# Designing a minibinder against a Vibrionaceae flavodoxin-like protein

A phenylalanine sits in a loop just past one of the target's helices, the only aromatic side chain at a site rich in glutamine. The target is a flavodoxin-like domain-containing protein from Vibrionaceae, and the sequence shown may be a single domain of it. The binder is a helical miniprotein of 94 residues. All structures and outcomes described here are computed predictions, and none comes from an experiment.

Target sequence: MAKIGVFVGSVFGGAEDVAQDVITQLSSNGHTAQLYLDPQLDDFLAYQNDTIVVITSTTGQGEVPDNLLPLYVALNDQFPLMPKLSYGVISMGDSSYGEDRYCGAGRQFDEMLQQLQAKPVAERLDIDACVSFDALEAALPWLSRFLKQIV

Starting binder: SLEEAVEEFKEAVEKKDEGEIHDALSKILQLVEEASKESPEAEAEAKKKLNEVLDVLIENVEDPEIIEMLEEAKAEKFGKGMVKKMAKALVKMQ

The phenylalanine is F79, and target L81, P83 and Q117 also lie in loops. Target N76, D77, Q78, Q114 and Q115 lie in helices.

The starting binder meets this surface with two helices. On helix 2, S26 hydrogen-bonds to target Q117, Q30 rests on target P83, and E33 lies against target L81. On helix 5, K80 and K84 hydrogen-bond to the target backbone at Q78 and N76, respectively, and join binder A87 in contacting F79. Further along, binder K88 meets target Q115, and V91 meets target Q114 and Q115.

Each round alters the parent sequence, meaning the highest-ranking binder up to that point, and is judged against it. Substitutions are always in the binder.

## Round 1: position 29

Changing L to A at position 29 makes the design rank lower. The leucine, on helix 2, only grazes target L81 and Q117, yet with alanine the binder can no longer be placed on the target with confidence. Such light contact hardly explains this, so leucine may also support the binder's own helices. The parent sequence keeps L29.

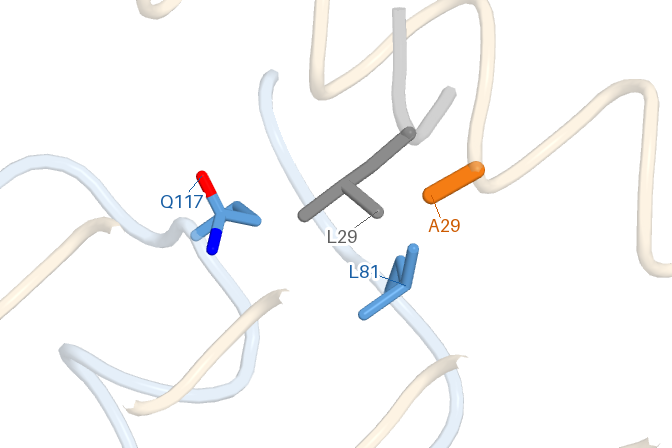
L to A at position 29 near target L81 and Q117, with the old side chain in gray, the new one in orange and target residues in blue. In every panel, a dashed line is a polar contact in that particular model; some don't hold up in repeat predictions, and the text doesn't count them.

## Round 2: position 33

With E to D at position 33, predicted binding is stronger. Both acids lie against target L81, but aspartate is one methylene shorter. Elsewhere, binder K80 gains a hydrogen bond to the backbone of target F79, L29 settles against target Q117, and A87 reaches target Q115. The shorter side chain may let both helices seat more closely. D33 joins the parent sequence.

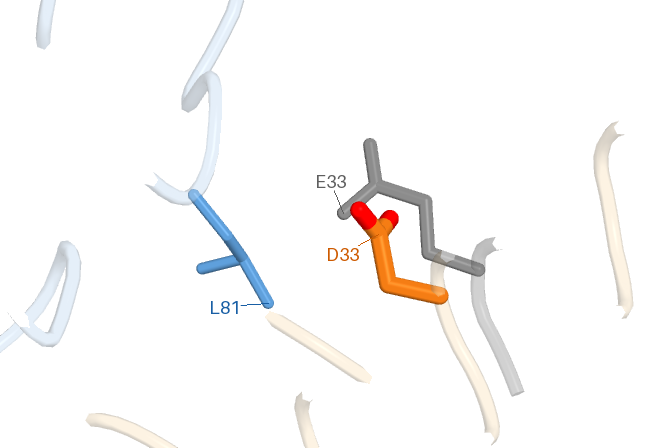
E to D at position 33, beside target L81.

## Round 3: position 33

The substitution D to S at position 33 ranks lower. Serine only brushes target L81, and binder K80 loses its bond to the F79 backbone. Shortening this helix 2 side chain again gives up both reach and negative charge, and either could matter. Aspartate stays.

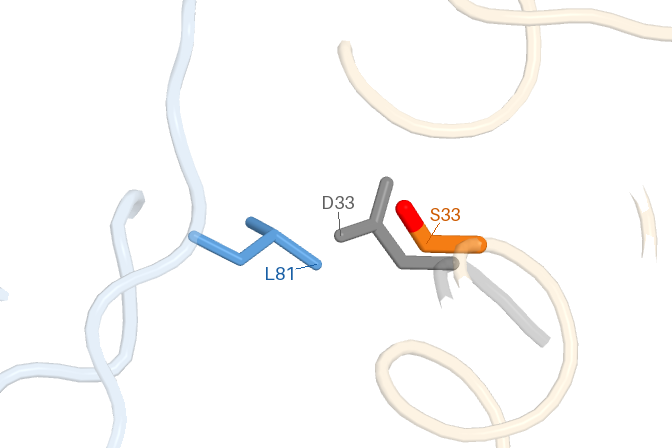
D to S at position 33, with target L81.

## Round 4: position 91

Predicted binding weakens with V to L at position 91. Valine, near the end of helix 5, touches both target Q114 and Q115, whereas leucine keeps only Q114. Binder L29 also slips away from target Q117. Leucine branches one carbon further from the backbone, which may suit this pair of glutamines less well. V91 is retained.

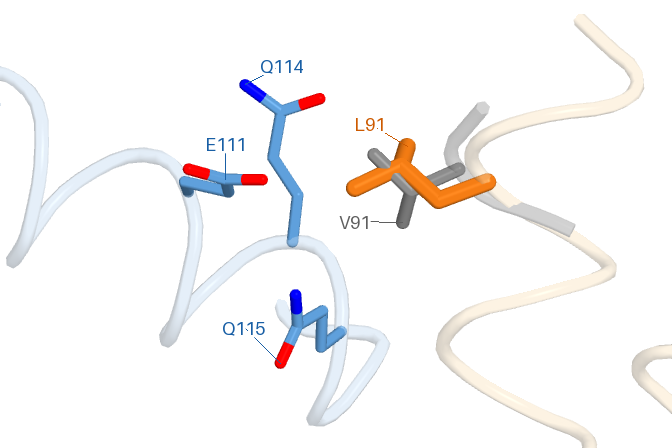
V to L at position 91, near target E111, Q114 and Q115.

## Round 5: position 88

Next comes K to R at position 88, and the design ranks lower. Arginine keeps lysine's contact with target Q115 and adds hydrogen bonds to Q115 and N76, as its guanidinium group readily can with amides. Across the interface, however, binder L29 loses target Q117. The bonds on helix 5 may come at a cost to the overall fit, so extra bonds need not mean a higher rank. Lysine remains.

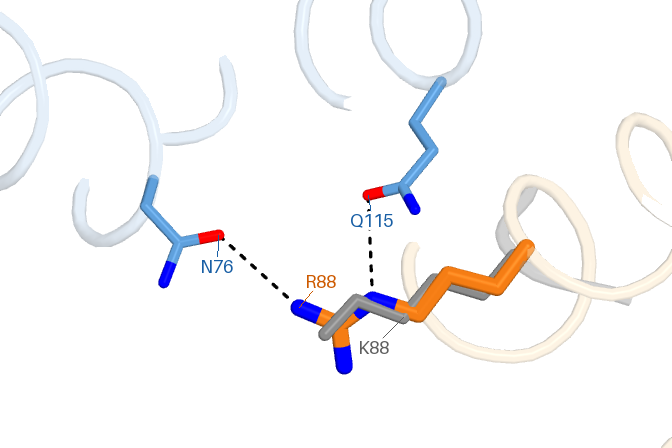
K to R at position 88, with target N76 and Q115.

## Round 6: position 87

After A to W at position 87, predicted binding is much weaker. The alanine on helix 5 tucks against target F79 and Q115, while the tryptophan variant yields no reliable model of the complex. An aromatic partner for F79 might seem attractive, but there is probably no room for an indole ring here. The substitution is dropped.

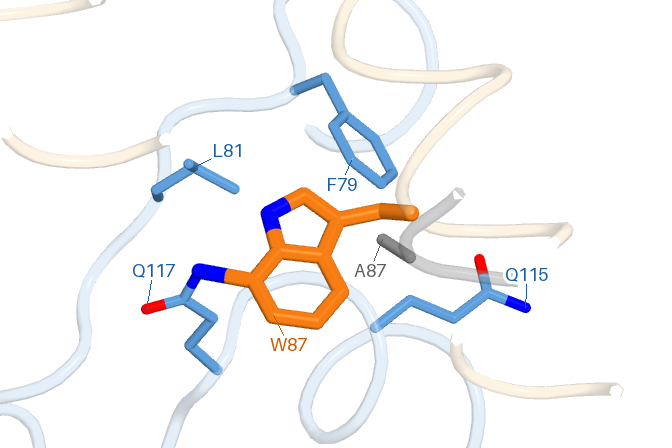
A to W at position 87, among target F79, L81, Q115 and Q117.

## Round 7: position 78

The design with F to G at position 78 ranks far higher. This binder residue lies in the loop before helix 5 and makes no lasting contact with the target in either form. Binder K88 now hydrogen-bonds to target N76 and Q115, while L29 leaves target Q117 and A87 leaves target Q115.

The effect appears to be indirect. Glycine allows backbone angles that other residues resist, and may let helix 5 settle differently. Arginine bonded to the same partners in round 5 and ranked lower, so those bonds are unlikely to be the whole explanation. G78 is carried forward.

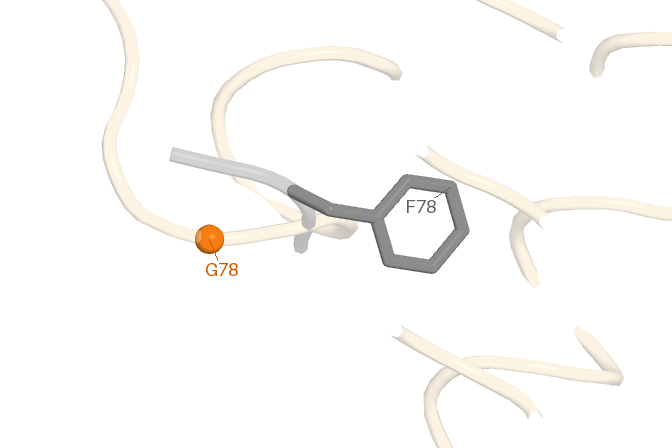
F to G at position 78, with no target residue near enough to be drawn.

## Round 8: positions 81 and 87

Two substitutions on helix 5 arrive together, G to E at position 81 and A to S at position 87, and predicted binding strengthens. Binder position 81 stays clear of the target, and serine at 87 lies against target F79 as alanine did. Binder Q30 gains a hydrogen bond to target Q117, and S26 now bonds to that glutamine through its backbone instead of its side chain. Binder K88 gives up its bond to target Q115.

Glutamate generally favors a helix more than glycine does, and serine adds a hydroxyl with little bulk, but their contributions cannot be separated. Both enter the parent sequence.

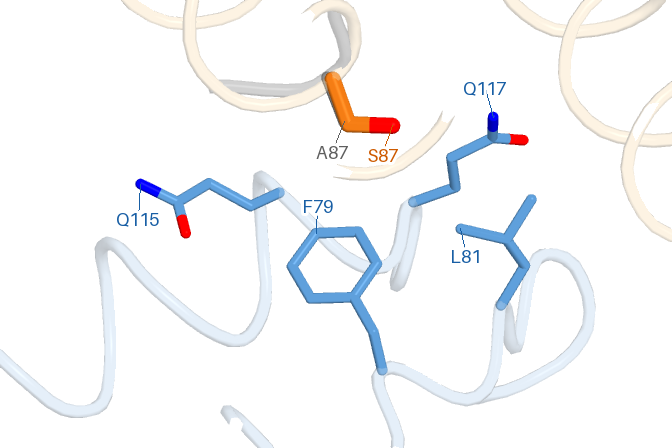
A to S at position 87, with target F79, L81, Q115 and Q117.

## Round 9: position 84

A lower rank follows K to N at position 84. Lysine reaches from helix 5 to lie along target F79 and N76 and to hydrogen-bond with the N76 backbone. Asparagine keeps only F79, and binder K88 loses its own bond to N76. The position seems to need a long chain with a donor at its tip, and K84 stays.

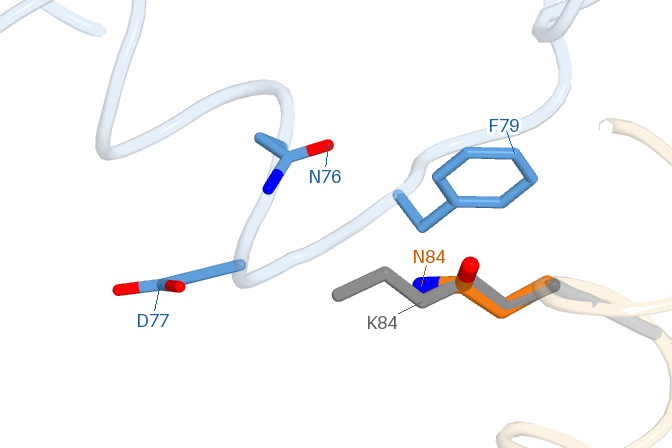
K to N at position 84, near target N76, D77 and F79.

## Round 10: position 80

Making the substitution K to R at position 80 leaves the rank about the same. The hydrogen bond from this helix 5 residue moves from the backbone of target F79 to that of target Q78, and binder V83 loses a contact it had with target L81. Either long, positive side chain can apparently find a backbone carbonyl here. The parent sequence keeps lysine.

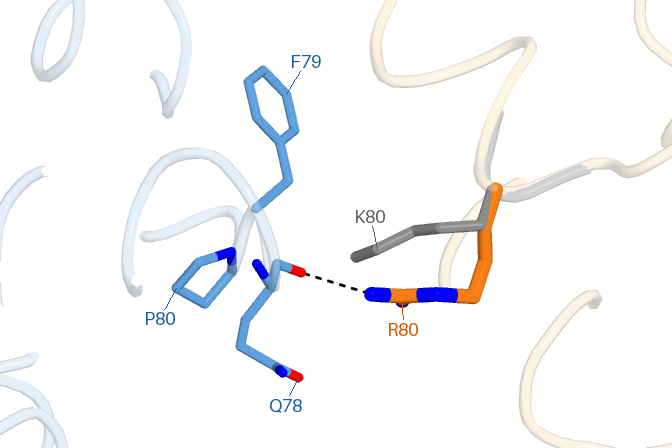
K to R at position 80, beside target Q78, F79 and P80.

## Round 11: position 91

Predicted binding is essentially unchanged by V to I at position 91. Isoleucine touches target Q114 and Q115, just as valine does. Both branch at the beta carbon, unlike the leucine of round 4, which suggests that shape matters more here than one extra carbon. Valine stays in place.

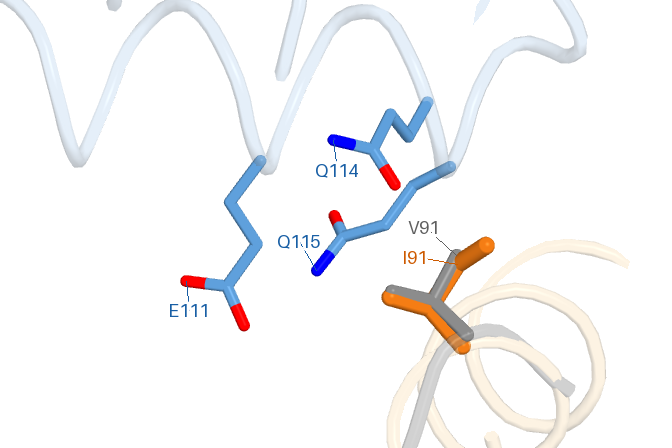
V to I at position 91, near target E111, Q114 and Q115.

## Round 12: position 33

Reversing a charge, D to K at position 33, gives weaker predicted binding. Lysine still lies against target L81 and adds a hydrogen bond to the F79 backbone. Binder K80 loses that same bond and shifts to target Q78 and the backbone of target D77, while binder V83 leaves target L81. The new lysine seems to compete with K80, whereas an acid could help hold it in position. D33 is kept.

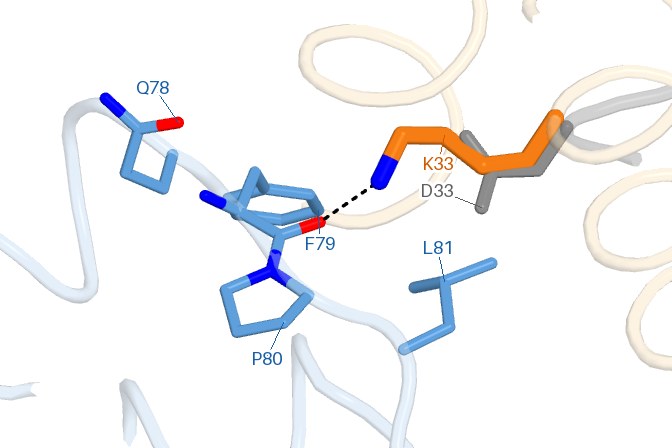
D to K at position 33, with target Q78, F79, P80 and L81.

## Round 13: positions 33 and 80

Pairing D to L at position 33 with K to E at position 80 ranks far lower. Leucine maintains the contact with target L81, but glutamate cannot donate a hydrogen bond to the F79 backbone and no longer engages the target. Binder V83 loses target L81, and K88 loses its bond to target N76. Binder K84 stops lying against N76, though it gains a bond to the target D77 backbone.

Losing the donor at position 80 is a plausible cause, but neither substitution is tested alone. Both are discarded.

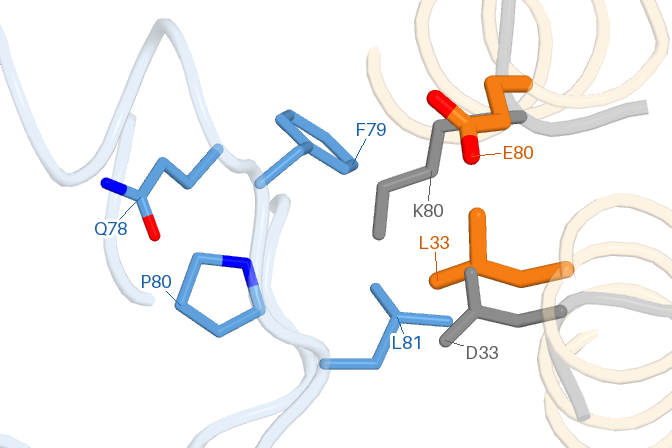
D to L at position 33 and K to E at position 80, near target Q78, F79, P80 and L81.

## Round 14: position 26

The rank holds roughly level with S to T at position 26. Threonine preserves the hydrogen bond from the helix 2 backbone to target Q117, and its extra methyl group comes with added contact to that glutamine. This small increase in size seems to be tolerated without benefit, so serine remains.

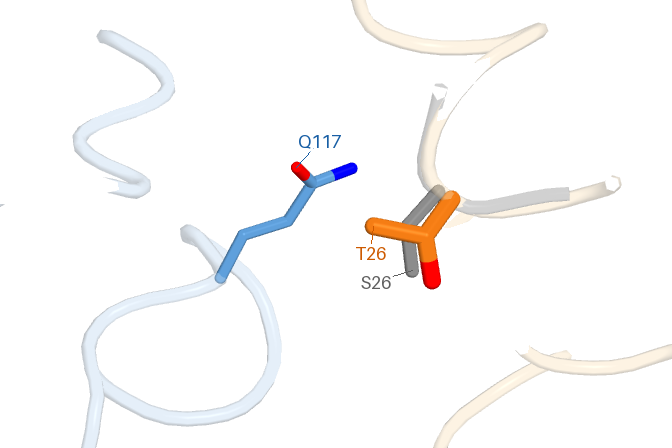
S to T at position 26, beside target Q117.

## Round 15: position 26

For S to L at position 26, predicted binding is far weaker. Leucine lies against target P83 and Q117, but the hydrogen bonds to Q117 from the position 26 backbone and from binder Q30 disappear. Binder D33 leaves target L81, and K84 no longer rests on target N76.

New bonds form from binder S87 to target Q117 and the Q115 backbone, and from K84 to the target D77 backbone. This widespread rearrangement suggests that the bulky side chain pushes helix 2 out of position. S26 is retained.

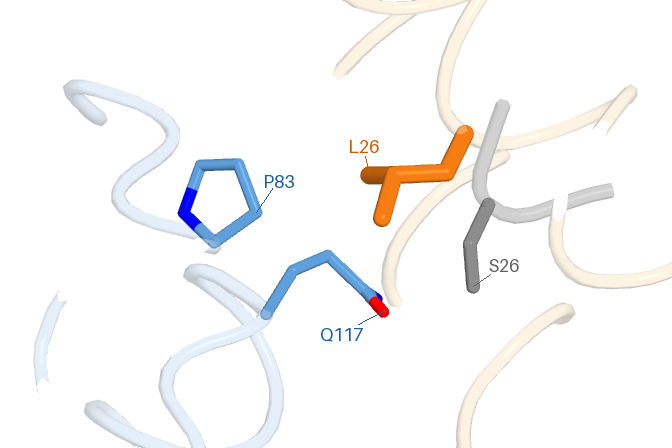
S to L at position 26, with target P83 and Q117.

## Round 16: positions 23 and 87

Combining D to E at position 23 with S to A at position 87 lowers the rank. Neither acid at 23, on helix 2, engages the target, and alanine touches F79 as serine does. Binder Q30 loses its bond to target Q117, and S26 returns to bonding through its side chain.

This undoes the Q117 arrangement of round 8 and hints that S87 supports it. A second substitution is present both times, however, so serine's role is unproven. The parent sequence is unchanged.

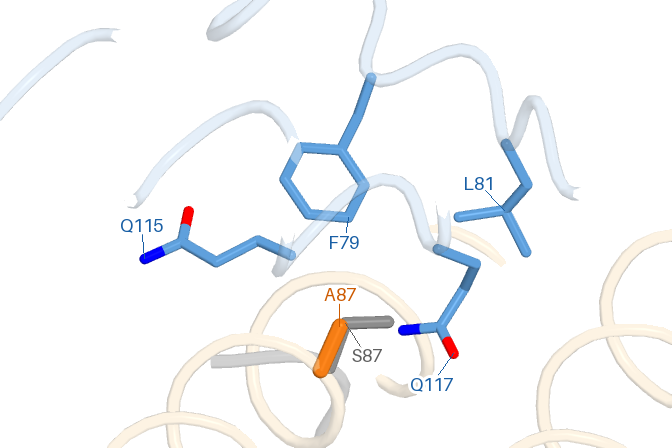
S to A at position 87, among target F79, L81, Q115 and Q117.

## Round 17: positions 29 and 84

With L to F at position 29 and K to R at position 84, the design ranks much lower. Phenylalanine presses against target Q117, which leucine only grazed. Arginine keeps target F79 and bonds to the backbones of target N76 and D77, but no longer lies along N76. Binder S87 picks up target Q115, and V91 picks up target E111.

Meanwhile, binder S26 and Q30 lose their bonds to target Q117, and K80 loses its bond to the F79 backbone. Either larger side chain could be disturbing the fit, and neither is kept.

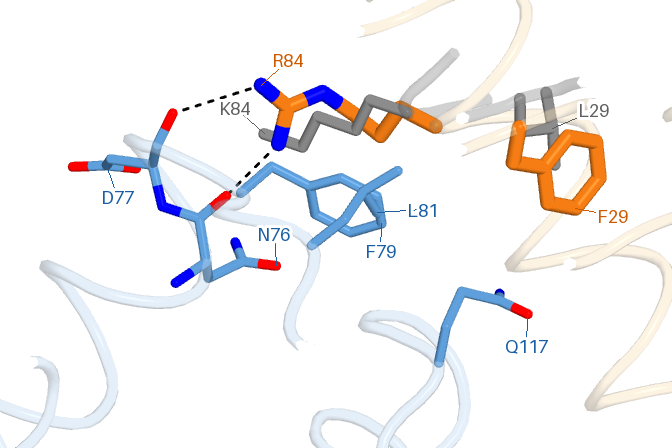
L to F at position 29 and K to R at position 84, with target N76, D77, F79, L81 and Q117.

## The final design

The best design overall is the one from round 8. It carries E to D at position 33, F to G at position 78, G to E at position 81 and A to S at position 87. It ranks far higher than the starting binder, and its interface is predicted with confidence.

Final binder: SLEEAVEEFKEAVEKKDEGEIHDALSKILQLVDEASKESPEAEAEAKKKLNEVLDVLIENVEDPEIIEMLEEAKAEKGGKEMVKKMSKALVKMQ

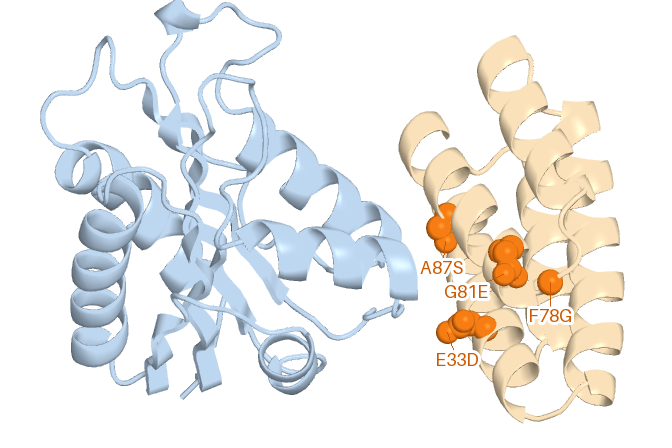
The whole final complex, with the target in pale blue, the binder in pale orange and side chains that differ from the start as orange spheres.

## What this target wants from a binder

On helix 5, the predictions favor long, positive side chains that reach the target's polar groups. Binder K80 bonds to the F79 backbone, and arginine serves about equally there. K84 lies along target F79 and bonds to the N76 backbone, while K88 bonds to target N76 and touches Q115. A small residue at binder position 87 fits against F79, V83 covers target L81, and a beta-branched valine or isoleucine at 91 meets target Q114 and Q115.

On helix 2, they favor serine or threonine at 26, with Q30 joining it in bonding to target Q117 and also resting on target P83. Leucine is preferred to alanine at 29, and aspartate ranks highest of the residues tried at 33, against target L81. Away from the interface, glycine is strongly favored over phenylalanine at binder position 78. E81 and S87 are supported only as a pair.

The predictions argue most strongly against bulk at binder positions 26 and 87. They also disfavor serine or lysine at 33, asparagine at 84, arginine at 88 and leucine at 91, as well as the pairings of L33 with E80 and F29 with R84. Several lower-ranking designs gain hydrogen bonds, so a new contact is best judged together with what it displaces.